# Fitting a nanobody to a gene transfer agent family protein

How can one protein grip a surface that mixes greasy side chains, charges and exposed backbone? Burying nonpolar atoms releases water, but each polar group buried alongside them needs a new partner. Here a nanobody faces that problem on a gene transfer agent family protein from Rhizobiaceae, possibly one domain of it.

Target sequence: MTVWKGGDHRFELRIGEFRALQSATGVGPLFLLGRIAGSQWFVDDIIETVRLGLIGGGVDDQAAKKLVDKVLVDNPTEIFKHAPLALFIIKTSLMGDDNDPVGEDDQGEQNAGSVTNSVA

Starting nanobody: QVQLVESGGGLVQAGGSLRLSCTASGYTGNIFTMAWYRQAPGKERELVAAIAKFGIEIYADSVKGRFTISRDNTKNTVSLQMDSLKPEDTAVYYCNADRWDKIRRRFLSFWGQGTQVTVSS

Predicted starting complex, target first:
């Protein structure tokens, strides 16, 4: 359950939402994650991640669009503020909650607890 | 790079409360999420709560309405207020911070050593 400006909702990207996100942004989810984290995002990177995350979390398509239009599209300054939410949605949907308890995670191919560190 | 120190764990009776704290030190720029995870013996580690910039809070269903995550930006401290504790909340609680490494273009996760929370019935 996520508390955000649009209320309290679940966010998830299932395979259908990932495919739609690839179509909407023109890139794969690992590239998108890096583009958002590196502050090089397009507005639709944020908007579509949040919208599709709502859908994957159980909100119907029309309600998700209406909510995202109200919170983000109609208030462009909120798009920047929601980049962290978009990152969280993508990262958790790719990785789940499989994190190991250790003090530091900075290894060559295994950084940041992200599935993206698996370069194979 | 980032060091995380947890405090506030202990033994409490069911229905009681505890407040966990985690302070980040070192290079804390570009930390976009701080979180609490927990792991009970023989179980997989699970997300308890996370907080991101701009008022975004994430909770596991099992703790929703009972736990509250908060951040003190002046001290780089994240806290977990745990109310209405149950025996099933017994676990080692770990602080986590995620940072984006611009140079390596990777996420870096940092973890504390953990603090034990034990809820007796």
């Amino acid at each position: 359950m996520t508390v955000w400006k649009g209320g309290d909702h679940r966010f998830e990207l299932r395979i259908g939402e990932f495919r739609a996100l690839q179509s909407a942004t023109g890139v794969g989810p690992l590239f998108l994650l890096g583009r958002i984290a590196g502050s090089q995002w397009f507005v639709d990177d944020i908007i579509e991640t949040v919208r599709l995350g709502l859908i994957g979390g159980g909100v119907d398509d029309q309600a998700a669009k209406k909510l995202v239009d109200k919170v983000l599209v109609d208030n462009p300054t909120e798009i920047f503020k929601h980049a962290p939410l978009a990152l969280f949605i993508i990262k958790t949907s790719l990785m789940g909650d499989d994190n190991d308890p250790v003090g530091e995670d900075d290894q060559g191919e295994q950084n940041a607890g992200s599935v993206t560190n698996s370069v194979a | 790079q980032v060091q995380l120190v947890e405090s506030g764990g202990g033994l409490v009776q069911a229905g009681g409360s505890l407040r966990l704290s985690c302070t980040a030190s070192g290079y804390t720029g570009n930390i976009f999420t701080m979180a609490w995870y927990r792991q009970a013996p023989g179980k997989e580690r699970e997300l308890v709560a996370a907080i991101a910039k701009f008022g975004i809070e994430i909770y596991a269903d099992s703790v929703k309405g009972r736990f509250t995550i908060s951040r003190d930006n002046t001290k780089n401290t994240v806290s977990l207020q745990m109310d209405s504790l149950k025996p099933e909340d017994t676990a080692v609680y770990y602080c986590n911070a995620d940072r984006w490494d611009k140079i390596r273009r990777r996420f870096l996760s940092f973890w504390g050593q953990g603090t034990q929370v034990t809820v007796s019935s």

Numbering runs sequentially along each chain, not by an antibody scheme. The structures and binding effects described here are computed, not measured. Each mutant is built from and compared with the working design, the best so far. Swaps are always in the nanobody, and target residues are marked as such.

## F54G + S109D

Q: F54 in CDR2 lies against target F80, K81 and P84, while S109 in CDR3 grazes target K91. What do glycine and aspartate do here?

A: Predicted binding is greatly reduced, and no reliable pose emerges. Losing the ring's nonpolar contact is a plausible cause, but the two swaps cannot be separated.

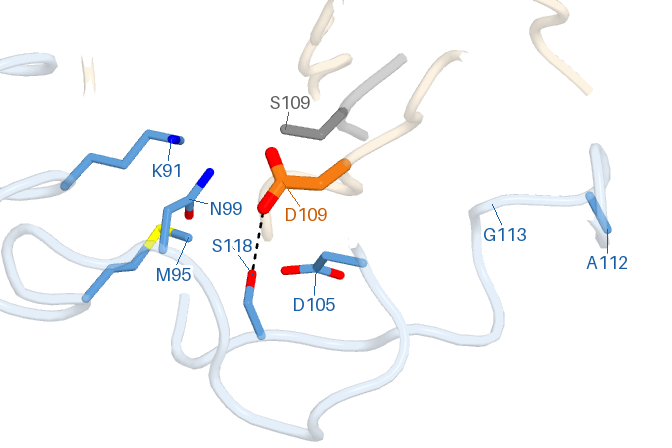
S109D near target K91 and N99, with the old side chain gray, the new one orange and target residues blue. Here and below, any dashes link polar atoms that lie close in one sampled model; some don't hold up in repeat predictions, and the text doesn't count them.

## Y59S

Q: Y59 in CDR2 forms a backbone hydrogen bond with target M1 and rests its ring on target V3. Can serine stand in?

A: The mutant is expected to be a far weaker binder, with an uncertain placement. Serine has the same backbone atoms, so the ring probably matters, perhaps by steadying the strand pairing.

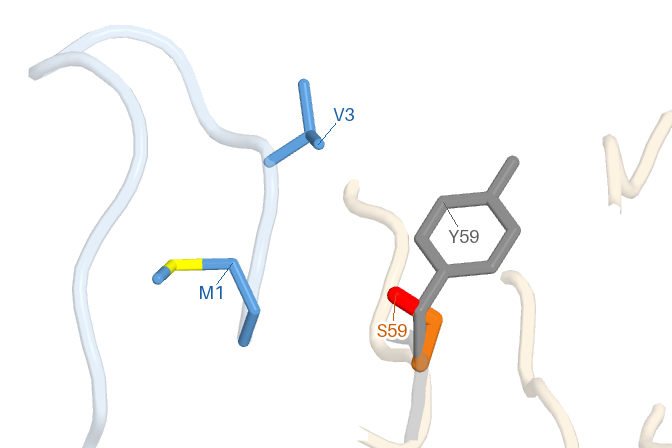
Y59S laid onto the earlier design's pose, beside target M1 and V3.

## T33L + R104F

Q: Neither T33 in CDR1 nor R104 in CDR3 touches the target consistently. What if both become hydrophobic?

A: Predicted binding is improved, and this pair enters the working design. The pose shifts and nanobody L33 reaches target F88, while F104 finds no steady partner. Leucine against an aromatic ring is an appealing explanation, though neither swap is tried alone.

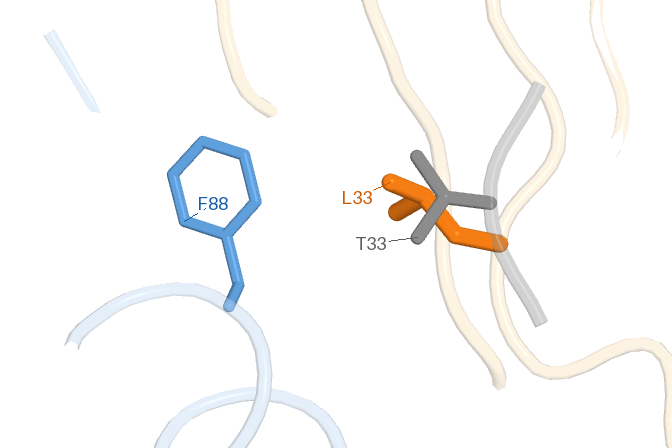
T33L beside target F88.

## L33V + E57T

Q: Nanobody L33 touches target F88, and E57 in CDR2 pairs its backbone with target V3. How do two shorter, beta-branched residues fare?

A: This mutant is predicted to bind more weakly. Both contacts survive in a shifted pose, and framework R45 gains one with target P101. Valine may fit less snugly, but the contacts do not show which swap is responsible.

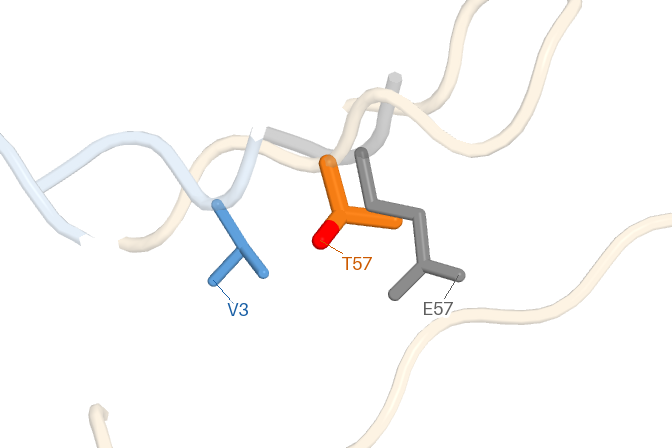
E57T beside target V3.

## F107W

Q: F107 in CDR3 sits against target L33, A37 and K91. What does a larger ring do?

A: By the model, the mutant is less likely to bind. Tryptophan keeps target L33 and A37 but trades K91 for L87. The pose shifts and nanobody L33 leaves target F88, suggesting that the extra bulk disturbs neighbouring packing.

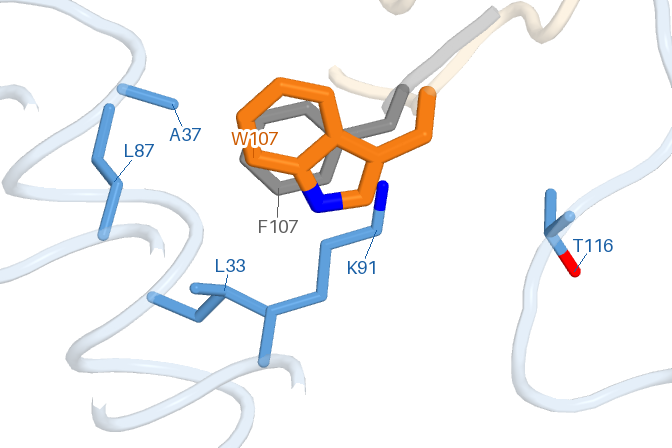
F107W among target L33, A37, L87 and K91.

## F54D

Q: The neighbours of F54 are target F80, P84 and the positively charged K81. How does an aspartate fare among them?

A: Predicted binding is sharply reduced, and the model cannot place the nanobody with confidence. This mutant and the one carrying F54G both lose the ring, suggesting that nonpolar cover matters more here than a possible salt bridge.

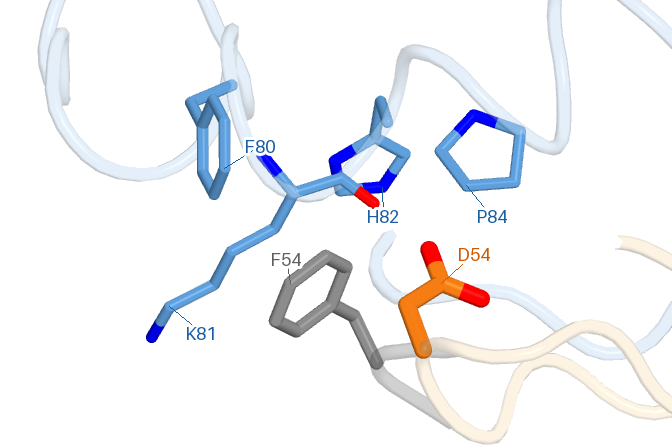
F54D near target F80, K81 and P84.

## F110M

Q: F110 in CDR3 touches target A112. What changes with a flexible methionine?

A: Predicted binding is essentially unchanged, so F110 stays. Methionine meets target S114 instead. Nanobody F107 gains a backbone hydrogen bond with target N117 and contact with V119, while nanobody L108 reaches target T116. Extra contacts evidently need not bring a predicted gain.

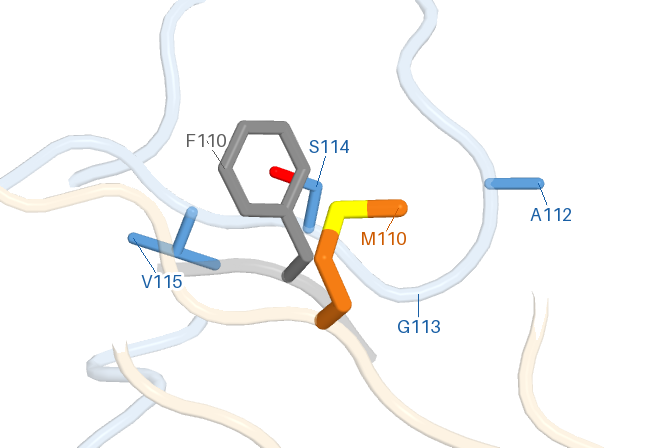
F110M near target A112 and S114.

## E57D

Q: E57 holds target V3 through its backbone. What happens if the side chain keeps its charge but loses one carbon?

A: A much weaker binder is expected, and no dependable pose is found. Aspartate is a poor strand former, so it may unsettle the backbone pairing.

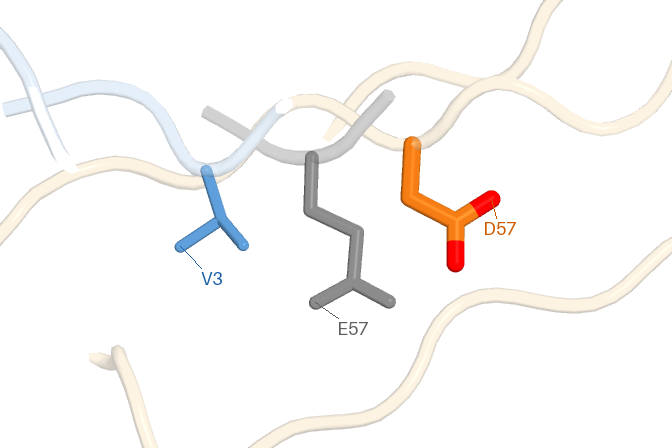
E57D beside target V3.

## L33G

Q: Nanobody L33 leans on target F88. What follows from removing its side chain?

A: The mutant is far less likely to bind, by the model, which settles on no clear pose. Glycine probably leaves a gap beside target F88 and may also loosen CDR1.

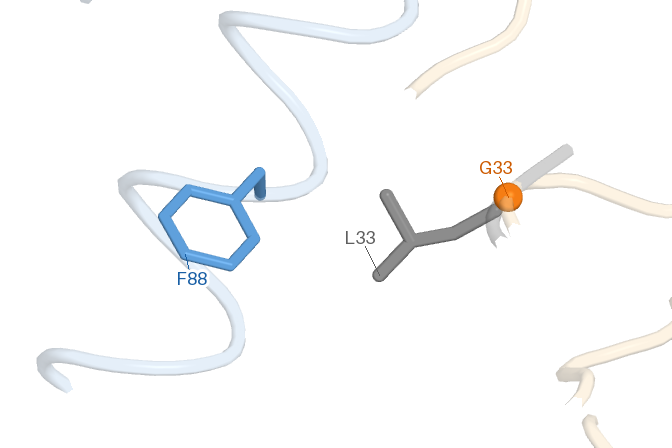
L33G laid onto the earlier design's pose, beside target F88.

## E57Y

Q: E57 pairs with the backbone of target V3. What does an uncharged aromatic residue do in its place?

A: Predicted binding stays about level, and E57 is retained. The pose shifts, but tyrosine preserves the hydrogen bond and adds packing on target V3. Since tyrosine suits strands and aspartate does not, backbone preference seems to matter more than charge.

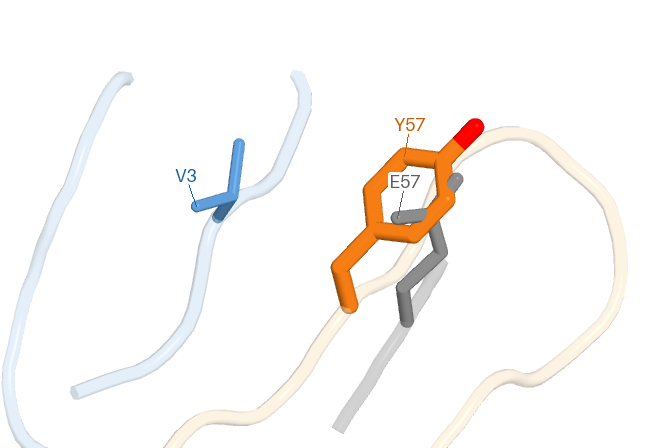
E57Y beside target V3.

## I58P

Q: I58 in CDR2 contacts both target T2 and F88. How does proline behave here?

A: The mutant is predicted to bind much more weakly, and its position on the target is unresolved. Proline likely distorts the strand between the hydrogen-bonding nanobody residues E57 and Y59, besides removing isoleucine's packing.

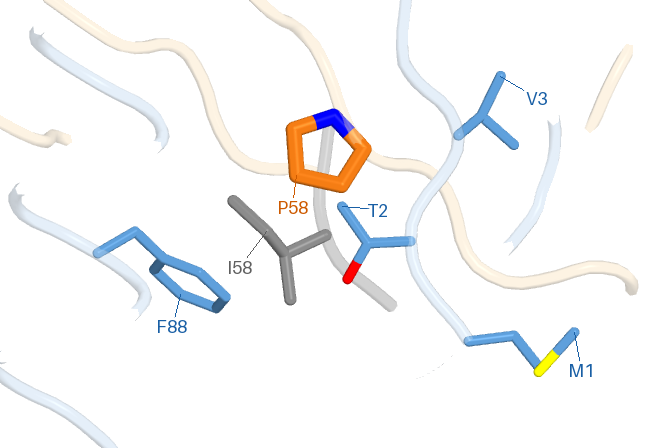
I58P near target T2, V3 and F88.

## F32W

Q: F32 in CDR1 rests on target L87. What does tryptophan do here?

A: The mutant is expected to be a stronger binder and becomes the working design. W32 spans target L87, F88 and K91, and nanobody R45 picks up target P101. The broader ring probably covers more of the helix face, including the lysine's nonpolar stem.

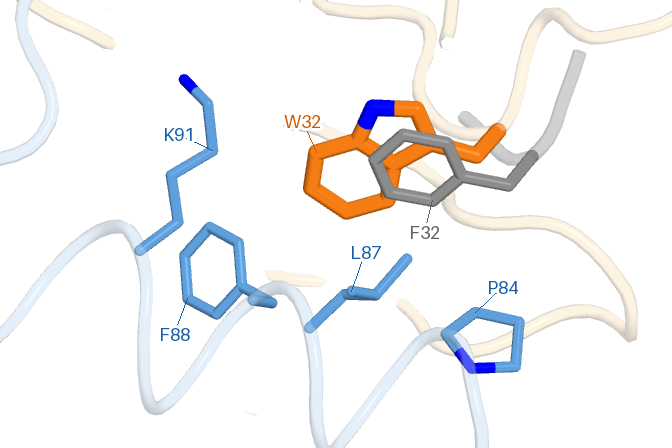
F32W beside target L87, F88 and K91.

## D98Y

Q: Nanobody D98 in CDR3 forms a salt bridge with target K91. What if tyrosine replaces it?

A: Predicted binding is greatly reduced. Tyrosine touches target K91, but the salt bridge is gone, and nanobody W32 and F107 both lose that lysine. The acid probably offsets its charge and holds it where the rings can reach it.

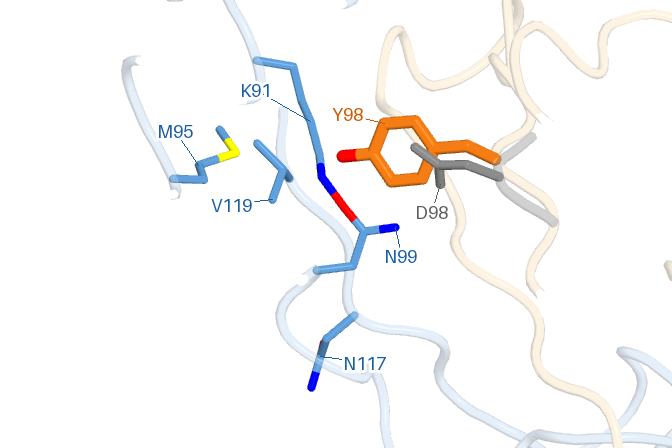
D98Y near target K91, M95 and N99.

## L33F + R106L

Q: Nanobody L33 contacts target F88, and R106 in CDR3 contacts target S118. How do phenylalanine and leucine compare?

A: The model expects a weaker binder. F33 reaches target L87 and F88, and L106 meets target V115. Nanobody W32 gains target A37 but loses F88 and K91, and nanobody W100 loses target G38. F33 may crowd W32, although R106L could also contribute.

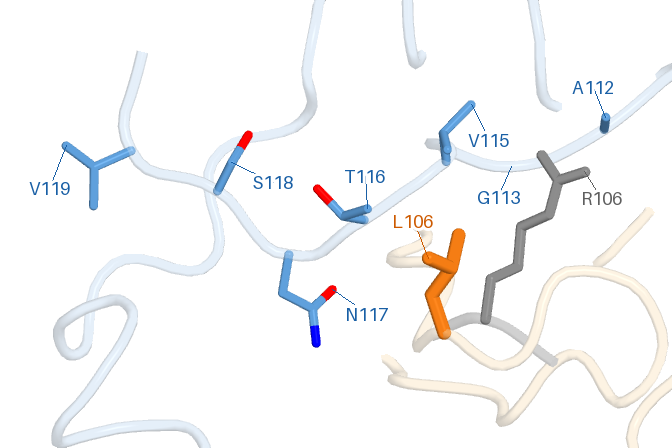
R106L near target V115 and S118.

## R105L + S109T

Q: In CDR3, R105 shares a backbone hydrogen bond with target V119, and S109 brushes target N99. What do leucine and threonine change?

A: Predicted binding hardly moves, and neither swap is kept. In a shifted pose, L105 has no steady contact, while T109 touches and hydrogen-bonds to target D106. The loss and gain may offset each other.

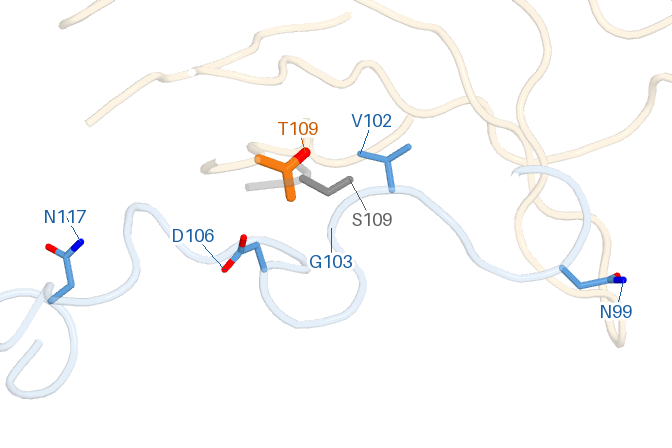
S109T near target N99 and D106.

## N96Y

Q: N96 in CDR3 hydrogen-bonds to target N99. What happens with tyrosine?

A: Predicted binding is about unchanged, so N96 remains. Tyrosine only skims target K91 and N99, which suggests that the lost hydrogen bond contributes little.

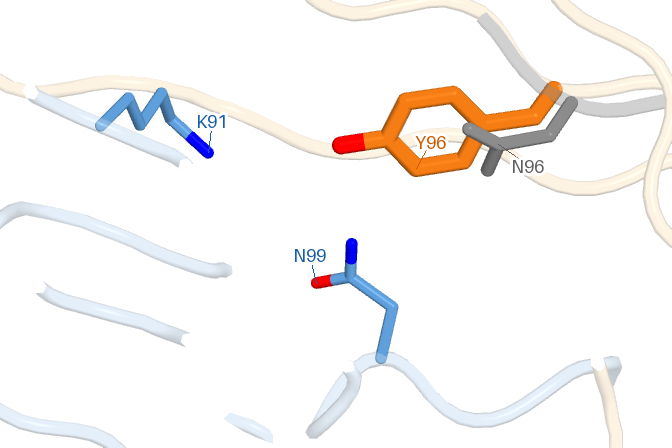
N96Y near target K91 and N99.

## A52L

Q: A52 in CDR2 makes only glancing contact with target P84. What does a longer aliphatic side chain do?

A: The mutant is predicted to bind more tightly, and the swap is kept. L52 nestles against target P84, L85 and F88. Nanobody I56 gains target W4, while nanobody R45 loses target P101. Leucine probably fills nonpolar space that alanine leaves open.

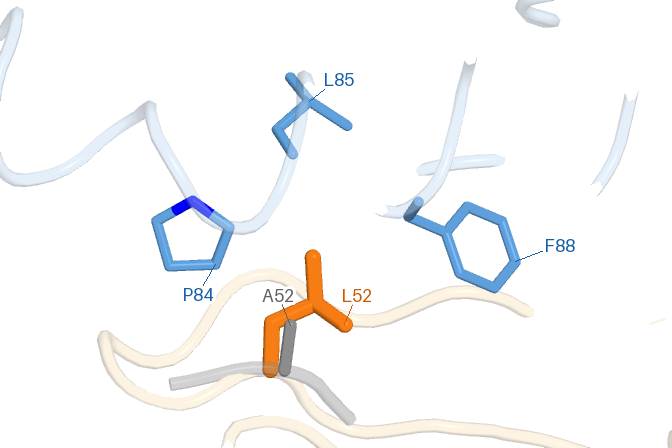
A52L beside target P84, L85 and F88.

## The final design

The best design carries F32W + T33L + A52L + R104F. It is expected to be a far stronger binder than the starting nanobody, and its interface is modelled with confidence.

Final sequence: QVQLVESGGGLVQAGGSLRLSCTASGYTGNIWLMAWYRQAPGKERELVAAILKFGIEIYADSVKGRFTISRDNTKNTVSLQMDSLKPEDTAVYYCNADRWDKIFRRFLSFWGQGTQVTVSS

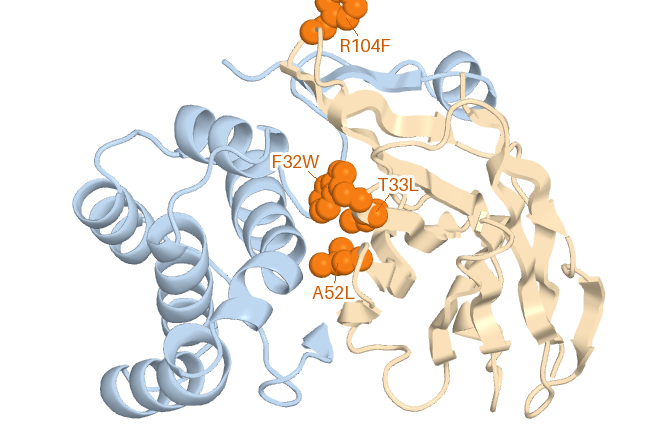
The whole final complex, with the target pale blue, the nanobody pale orange and side chains that differ from the start as orange spheres.

## What this target wants

The predictions favor close nonpolar cover of the target's helical surface from F80 to K91, especially F88. The nanobody supplies it with tryptophan at 32, leucines at 33 and 52, phenylalanine at 54 and isoleucine at 58. Size must suit the spot: tryptophan is favored at 32, but phenylalanine is preferred at 107, beside target L33 and A37.

They also favor an intact nanobody strand at 57–59 paired with target M1 and V3, with glutamate or tyrosine at 57 and tyrosine at 59. Target K91 appears to need an acidic partner at nanobody position 98. Framework D61 and K64 add modelled salt bridges to target R10 and D8, though no mutant tests them.

Nanobody positions 96, 105, 109 and 110 tolerate some change, without predicted gain. The predictions argue against stripping the side chains at 33, 54 or 59, placing aspartate at 54 or 57 or proline at 58, and trading the salt bridge at 98 for bulk.